A phenylalanine on one of the target's helices offered an aromatic surface at this binding site, alongside nonpolar strand residues and several acidic side chains. The target was a VapC family toxin from a type II toxin-antitoxin system of Glycomyces, and the binder was an 88-residue helical minibinder. Nothing here was measured: every structure and outcome is a computed prediction.

Target sequence: MIFYMDSCALIKLIKSESESAALRAWMKGLGAEDAMATSELTELELTRTLTRHGYSAEEASERVNSTLDLLGVVEYTRVVLRTAISYRIQRLGTLDSIHLATAELFRFQLGAFVTYDKELTAAAEHQGLQVIAPGAA

Starting binder: NEEEEEKQELLSQILVRAYHLRRKYNSKVLRILMEKIKQAMELVSEEDAEILRPILGRISKITASNWEKIGEEIMNALIELIIALMNQ

Predicted starting complex, target first:
Amino acid sequence: MIFYMDSCALIKLIKSESESAALRAWMKGLGAEDAMATSELTELELTRTLTRHGYSAEEASERVNSTLDLLGVVEYTRVVLRTAISYRIQRLGTLDSIHLATAELFRFQLGAFVTYDKELTAAAEHQGLQVIAPGAA
Amino acid sequence: NEEEEEKQELLSQILVRAYHLRRKYNSKVLRILMEKIKQAMELVSEEDAEILRPILGRISKITASNWEKIGEEIMNALIELIIALMNQ
């Protein structure tokens, strides 16, 4: 199975948050046939988040790279762009539309879309994707 | 239609693992990648399988010691082909 990870999920591997332990435990349960994927734009989001939290450029780069080395970082392509443009969901932000469109590249193999964002959850479910948020109530 | 879903499953698995390996060498991911390519060659056209075969041969020669010299180029070639196959 393929599991798409958005930036709010991946930041929990860098910054300790209430769901971080549950997310790591869920990841440890993945088998050899499972793979995680994200967008190359996640690098931008993680870097901006760590910058806002006062990380130095070197520390932010190290933390982001070590996280992204764990999974498939999918290119932002014209197919993804056209898919993201096609959405008619009013409460779907620009970067979230790219996450959703990137995950839809794998919709036949997608075990889940992993996010903790409520609006992105609703959009992913609207597209027929399964959503999980390990450790969330 | 089941066969088409199985093919798309294998192509997706290959694509995600190729993106992973393009960033960083991982021997376990590489072995799984090669297994998925072999399975996909059974489901794609003979013409496409013959295009995949030399790429699989190049992948089989990747090691930790030569990854930084040859790995990215090979993964880029594979990624381009897999995207084309997914969009047929």
């Amino acid at each position: 199975m393929i599991f798409y990870m958005d930036s709010c999920a991946l930041i929990k591997l860098i910054k300790s948050e209430s769901e971080s332990a549950a997310l790591r435990a869920w990841m440890k349960g993945l088998g050899a046939e499972d793979a995680m994927a994200t967008s190359e734009l996640t690098e931008l989001e993680l870097t901006r988040t760590l910058t806002r939290h006062g990380y130095s450029a070197e520390e932010a780069s190290e933390r982001v790279n070590s996280t992204l080395d764990l999974l498939g970082v999918v290119e932002y392509t014209r197919v993804v762009l056209r898919t993201a443009i096609s959405y008619r969901i009013q409460r779907l932000g620009t970067l979230d539309s790219i996450h959703l469109a990137t995950a839809e590249l794998f919709r036949f193999q997608l075990g889940a879309f992993v996010t903790y964002d409520k609006e992105l959850t609703a959009a992913a479910e609207h597209q027929g994707l399964q959503v999980i948020a390990p450790g969330a109530a | 239609n089941e066969e088409e879903e199985e093919k798309q499953e294998l192509l997706s698995q290959i694509l995600v693992r190729a993106y992973h390996l393009r960033r960083k060498y991982n021997s376990k991911v590489l072995r799984i990648l090669m297994e998925k390519i072999k399975q996909a060659m059974e489901l794609v056209s003979e013409e496409d399988a013959e295009i995949l075969r030399p790429i699989l041969g190049r992948i089989s020669k990747i090691t930790a010691s030569n990854w930084e010299k040859i790995g990215e180029e090979i993964m880029n070639a594979l990624i381009e082909l897999i995207i084309a196959l997914m969009n047929q």

The binder laid its first helix across that phenylalanine, the target's F106, while its second helix reached the target's A32 and E33. Each candidate was made from the working design, the best so far, and replaced it only if predicted to be better.

## Candidate 1: E9G

In the binder's first helix, E9 rested against the target's Q109. In a word, the prediction for E9G was "better", and it became the working design. Glycine only grazed target F108 and Q109, but binder E5 now met F108, and binder Q13 reached target I2 and hydrogen-bonded to Q109. Removing the side chain may have let its neighbours settle closer.

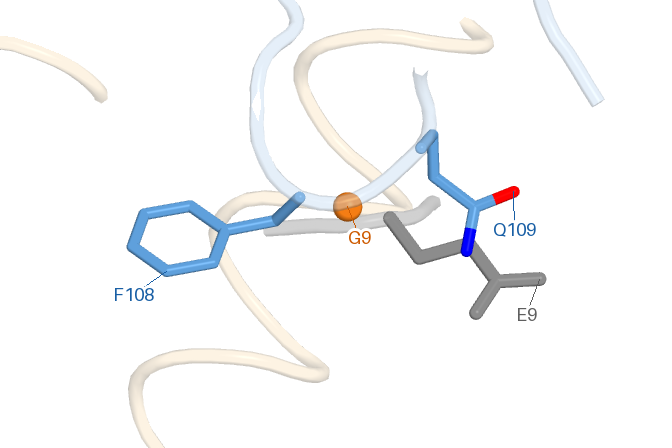
E9G beside target F108 and Q109, with the old side chain gray, the new residue orange and the target's residues blue. Here and below, any dashes link polar atoms that lie close in one sampled model; the text goes by what most predictions agree on, which may be fewer bonds.

## Candidate 2: I32T and K36R

On the second helix, I32 touched the target's A32, and K36 formed a salt bridge with its E33. With I32T and K36R, predicted binding stayed put. Both new side chains made only faint contact, suggesting that these peripheral interactions contributed little.

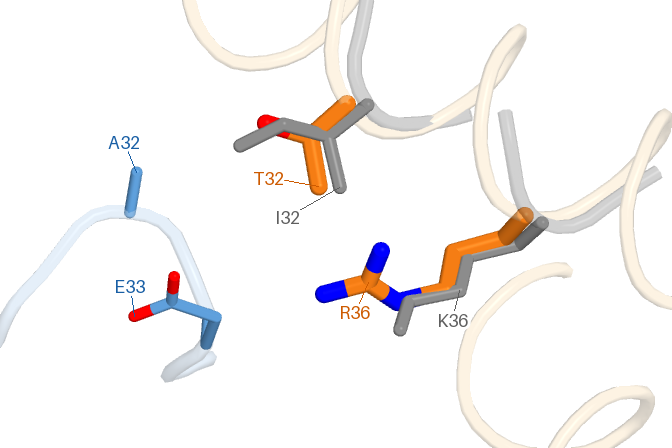
I32T and K36R with target A32 and E33.

## Candidate 3: Y19E and K24L

Binder Y19 covered the target's G72, V73, V74 and E75, hydrogen-bonding to the last, while K24, in the following loop, touched target D69. The binder bearing Y19E and K24L was predicted to engage less tightly than the working design. Leucine still reached D69, but glutamate put a negative charge near E75. Repulsion and the missing ring were plausible causes, though neither mutation was tested alone.

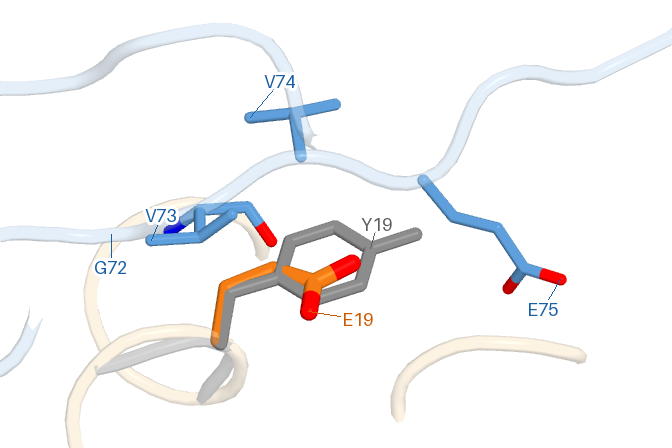
Y19E against target G72, V73, V74 and E75.

## Candidate 4: E5Y and K36Q

Near the start of the first helix, E5 lay against target F108; K36 paired with target E33. The E5Y and K36Q variant was expected to show weaker binding. Tyrosine kept the F108 contact, but glutamine found no stable partner, and binder Q8 and S12 lost their packing against target F108 and F106. Either mutation could have been responsible.

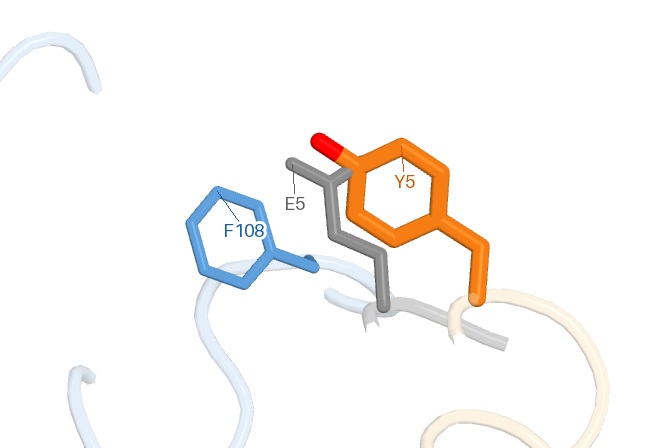
E5Y beside target F108.

## Candidate 5: Q8M and L15I

Along the first helix, Q8 touched target F108 and L15 touched target F106. One word summed up the prediction for Q8M with L15I: neutral. Methionine retained its contact, while isoleucine merely brushed F106. Both positions may have been tolerant, or a gain may have offset a loss.

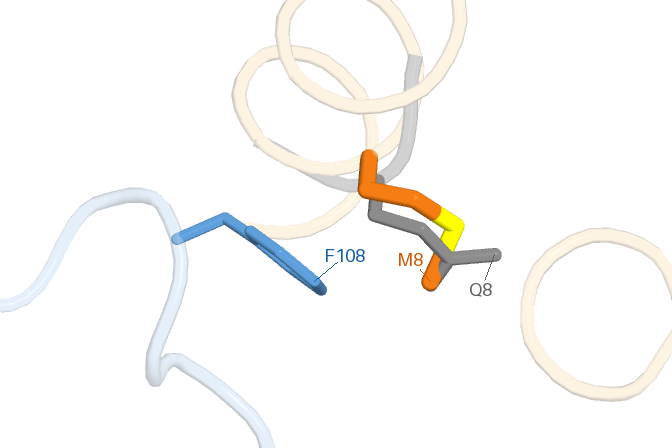
Q8M beside target F108.

## Candidate 6: R23M and K24M

Binder R23 hydrogen-bonded to target N65 and the L68 backbone, lay against L68 and V73, and formed a salt bridge with D69, which binder K24 also touched. With R23M and K24M, modelled binding went down. M23 retained only V73, M24 stayed against D69, and binder Y19 lost its hydrogen bond. Removing both positive charges beside an aspartate probably hurt.

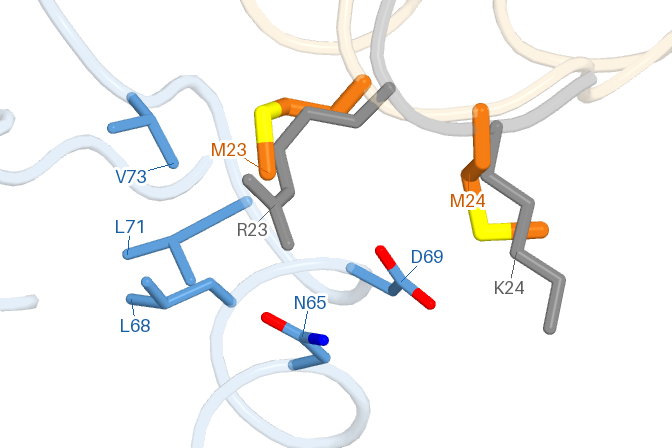
R23M and K24M with target N65, L68, D69, L71 and V73.

## Candidate 7: S12D and H20F

In the first helix, S12 touched target F106 and hydrogen-bonded to the L105 backbone. H20 lay against target L70 and L71 and bonded to the D69 backbone. The binder bearing S12D and H20F was predicted to engage more tightly, and it became the working design.

Aspartate touched F106 and Q109 and hydrogen-bonded to the backbone of F108 and Q109, a natural role for a carboxylate facing loop amides. Phenylalanine gave up histidine's hydrogen bond but offered the leucines a more hydrophobic partner. Either or both could have supplied the gain.

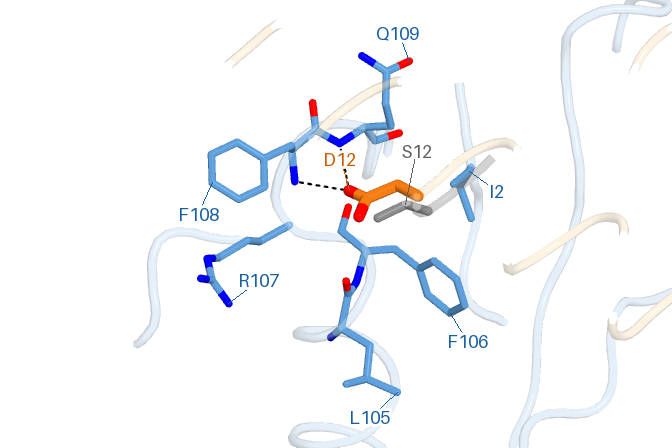
S12D with target I2, L105, F106, R107, F108 and Q109.

## Candidate 8: R23W

Binder R23 still lay against target L68 and V73 and paired with D69. The R23W variant was expected to show far weaker binding. The binder adopted a different pose, with tryptophan against target A37, G72, V74 and F106. A bulky, uncharged ring apparently could not replace arginine in the original arrangement.

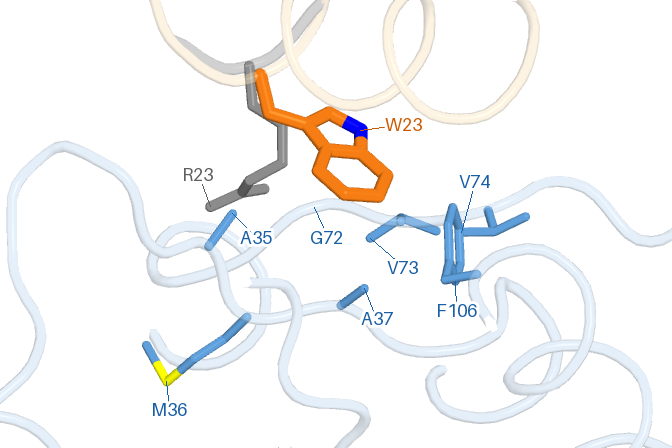
R23W with target A35, M36, A37, G72, V73, V74 and F106, the old binder laid onto the new pose.

## Candidate 9: R17Y

From the first helix, R17 hydrogen-bonded to the backbone of target E33. In brief, the prediction for R17Y was "much worse". The binder could no longer be placed reliably, so its contacts were unknown. Arginine's reach and hydrogen-bond donors may have suited this acidic stretch in a way tyrosine could not.

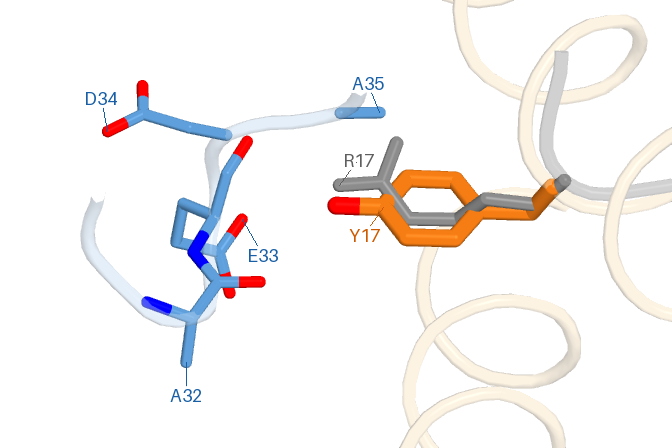
R17Y near target A32, E33, D34 and A35, the variant laid onto the earlier design's pose.

## Candidate 10: R22E

Late in the first helix, R22 formed a salt bridge with target E75. With R22E, predicted binding fell sharply. No dependable bound arrangement emerged, plausibly because the charge reversal turned attraction into repulsion.

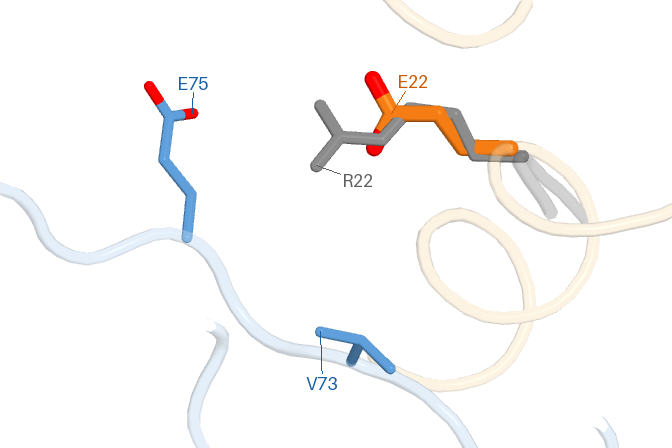
R22E with target V73 and E75.

## Candidate 11: Q13F and Y19M

Binder Q13 touched target I2 and hydrogen-bonded to Q109, while Y19 covered the target from G72 to E75. The binder bearing Q13F and Y19M was predicted to engage less tightly. Phenylalanine turned toward target E33 and D34, poor partners for a nonpolar ring, and methionine did not reach E75. Both changes could have contributed.

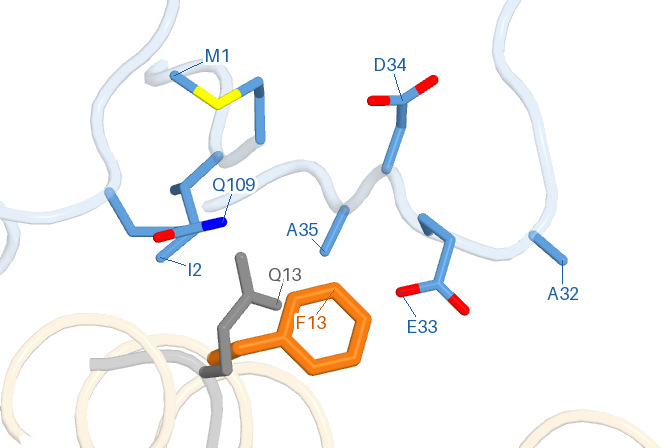
Q13F with target M1, I2, A32, E33, D34, A35 and Q109.

## Candidate 12: Y19W

Here the binder's Y19, lying across target G72 to E75, changed alone. The Y19W variant was expected to show weaker binding. Tryptophan kept those contacts and added target F106, but binder L15 lost F106 and binder V16 lost target A37. The larger ring seemed to gain contact at its neighbours' expense.

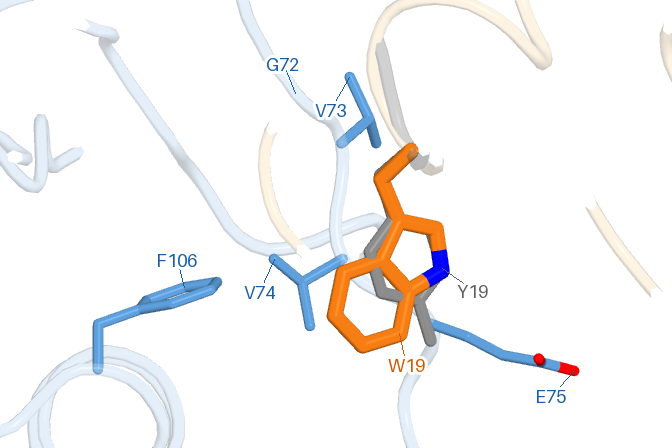
Y19W with target G72, V73, V74, E75 and F106.

## Candidate 13: G9M and D12M

Binder G9 skimmed target F108 and Q109, whose backbone hydrogen-bonded to binder D12. Summed up briefly, G9M with D12M was predicted to be much worse. Both methionines touched that loop, but the backbone bonds vanished and binder V16 lost target A37. Nonpolar bulk probably suited this spot poorly, although the two effects were not separated.

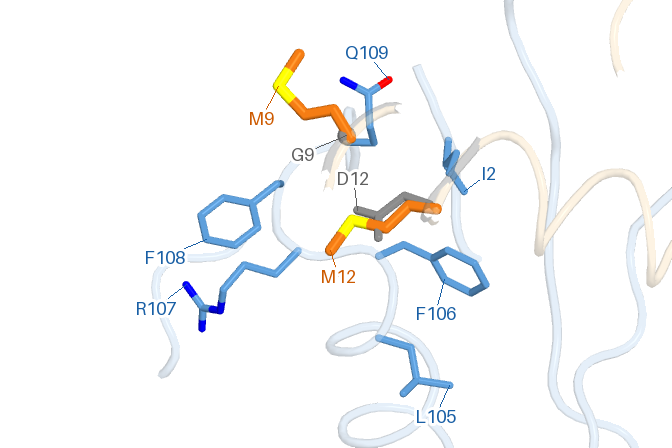
G9M and D12M with target I2, L105, F106, R107, F108 and Q109.

## Candidate 14: E5P

Binder E5 rested against target F108. With E5P, computed binding held level. Proline maintained the contact, and was perhaps tolerated because a helix's first turn has less need of backbone amide donors.

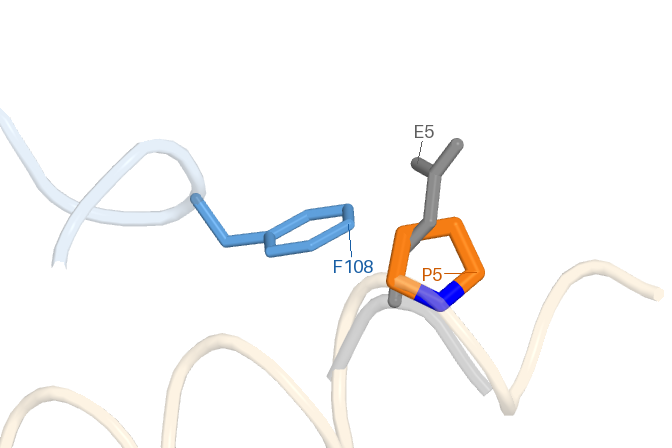
E5P beside target F108.

## Candidate 15: R17D and Y19Q

Binder R17 bonded to the target's E33 backbone, and Y19 spanned target G72 to E75. The binder bearing R17D and Y19Q was predicted to engage far less tightly. Its placement became uncertain. An aspartate near target E33 and D34 could have been repelled, and glutamine lacked tyrosine's broad face.

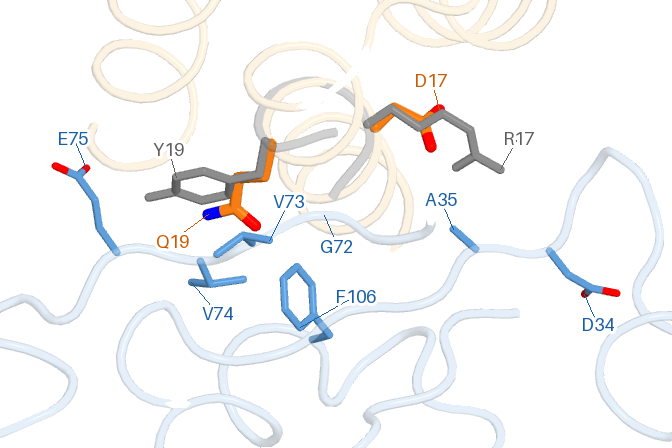
R17D and Y19Q near target D34, A35, G72, V73, V74, E75 and F106, the variant laid onto the earlier design's pose.

## Candidate 16: E5K and F20P

Binder E5 touched target F108, and F20 nestled against target L70 and L71. The E5K and F20P variant was expected to show far weaker binding. Lysine kept F108, but proline met only target G72, and binder V16, R23 and K24 lost contacts. Proline was the likelier cause, since this deep in a helix it disrupts backbone hydrogen bonding.

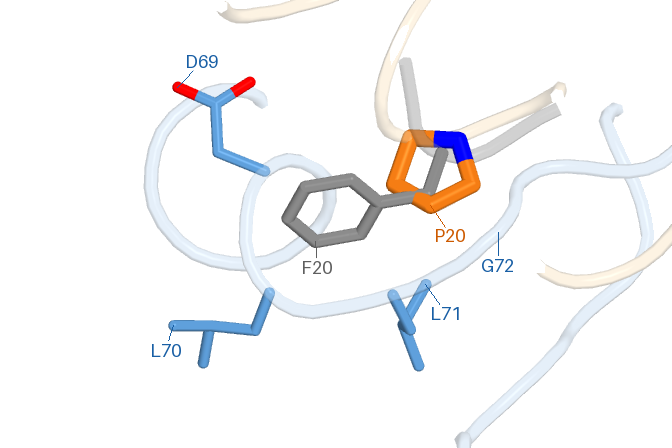
F20P with target D69, L70, L71 and G72.

## Candidate 17: E5R

This mutation reversed the charge of binder E5, next to target F108. In a word, the prediction for E5R was "neutral". Arginine touched the same ring, suggesting that charge mattered little here.

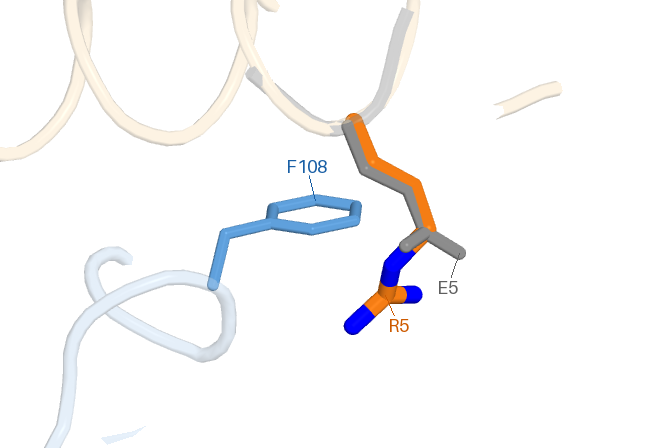
E5R beside target F108.

## Candidate 18: K36R

Binder K36 formed a salt bridge with target E33. With K36R alone, predicted binding stayed where it was. Arginine preserved the bridge, so either positive side chain seemed to serve.

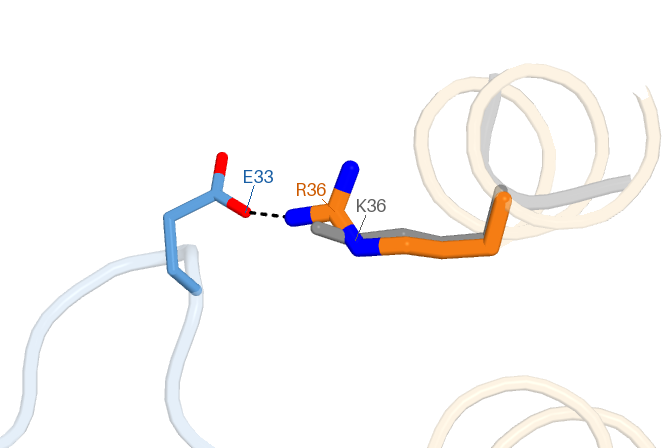
K36R with target E33.

## Candidate 19: A84S

A84, on the binder's fourth helix, had no lasting contact with the target. The binder bearing A84S was predicted to engage as tightly as the working design. Serine also stayed clear of the interface, which probably explained the result.

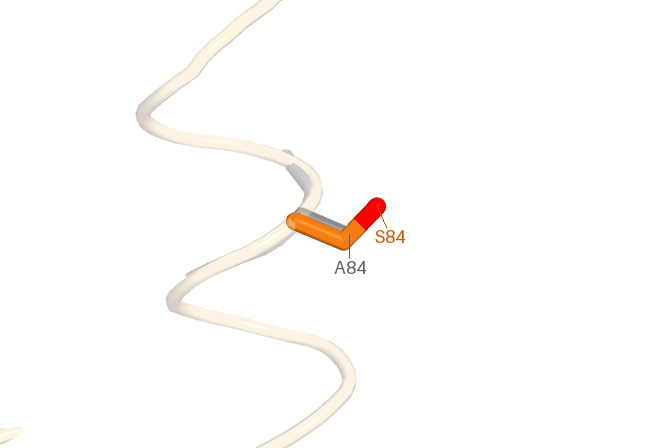
A84S, with no target residue close enough to be drawn.

## What the target favored

The best design was candidate 7, carrying E9G, S12D and H20F. It was predicted to bind better than the starting binder, with a confidently modelled interface.

Final binder: NEEEEEKQGLLDQILVRAYFLRRKYNSKVLRILMEKIKQAMELVSEEDAEILRPILGRISKITASNWEKIGEEIMNALIELIIALMNQ

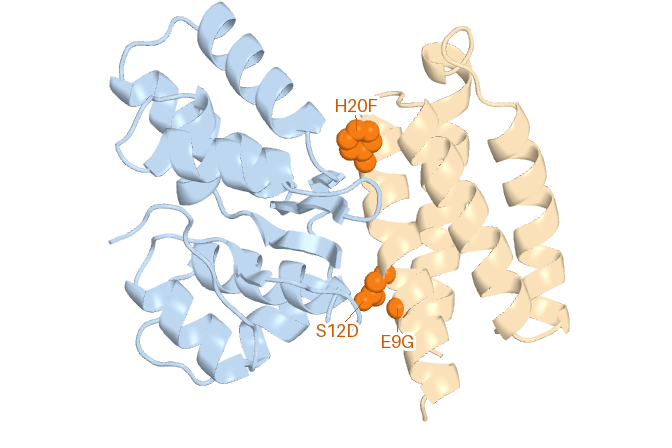
The final complex, with the target pale blue, the binder pale orange and the side chains that differ from the start as orange spheres.

The binder's first helix carried most of the interface. Beside the target's F108 and Q109, the predictions favored glycine at binder position 9 and hydrogen-bonding side chains such as D12 and Q13. The nonpolar middle held binder L15 and V16 against target F106, and F20 against target L70 and L71, though D12 and F20 were only introduced together. Tyrosine remained preferred at binder position 19, even over tryptophan.

Around that core, the predictions favored keeping the binder's arginines: R17 at the target's E33 backbone, R22 at E75 and R23 at D69. Binder positions 5 and 84 accepted some change without benefit, as did position 36 when it stayed positive. The predictions argued against negative charges facing the target's acidic residues, aromatic replacements for R17 or R23, paired bulky side chains at positions 9 and 12, and proline deep in the binding helix.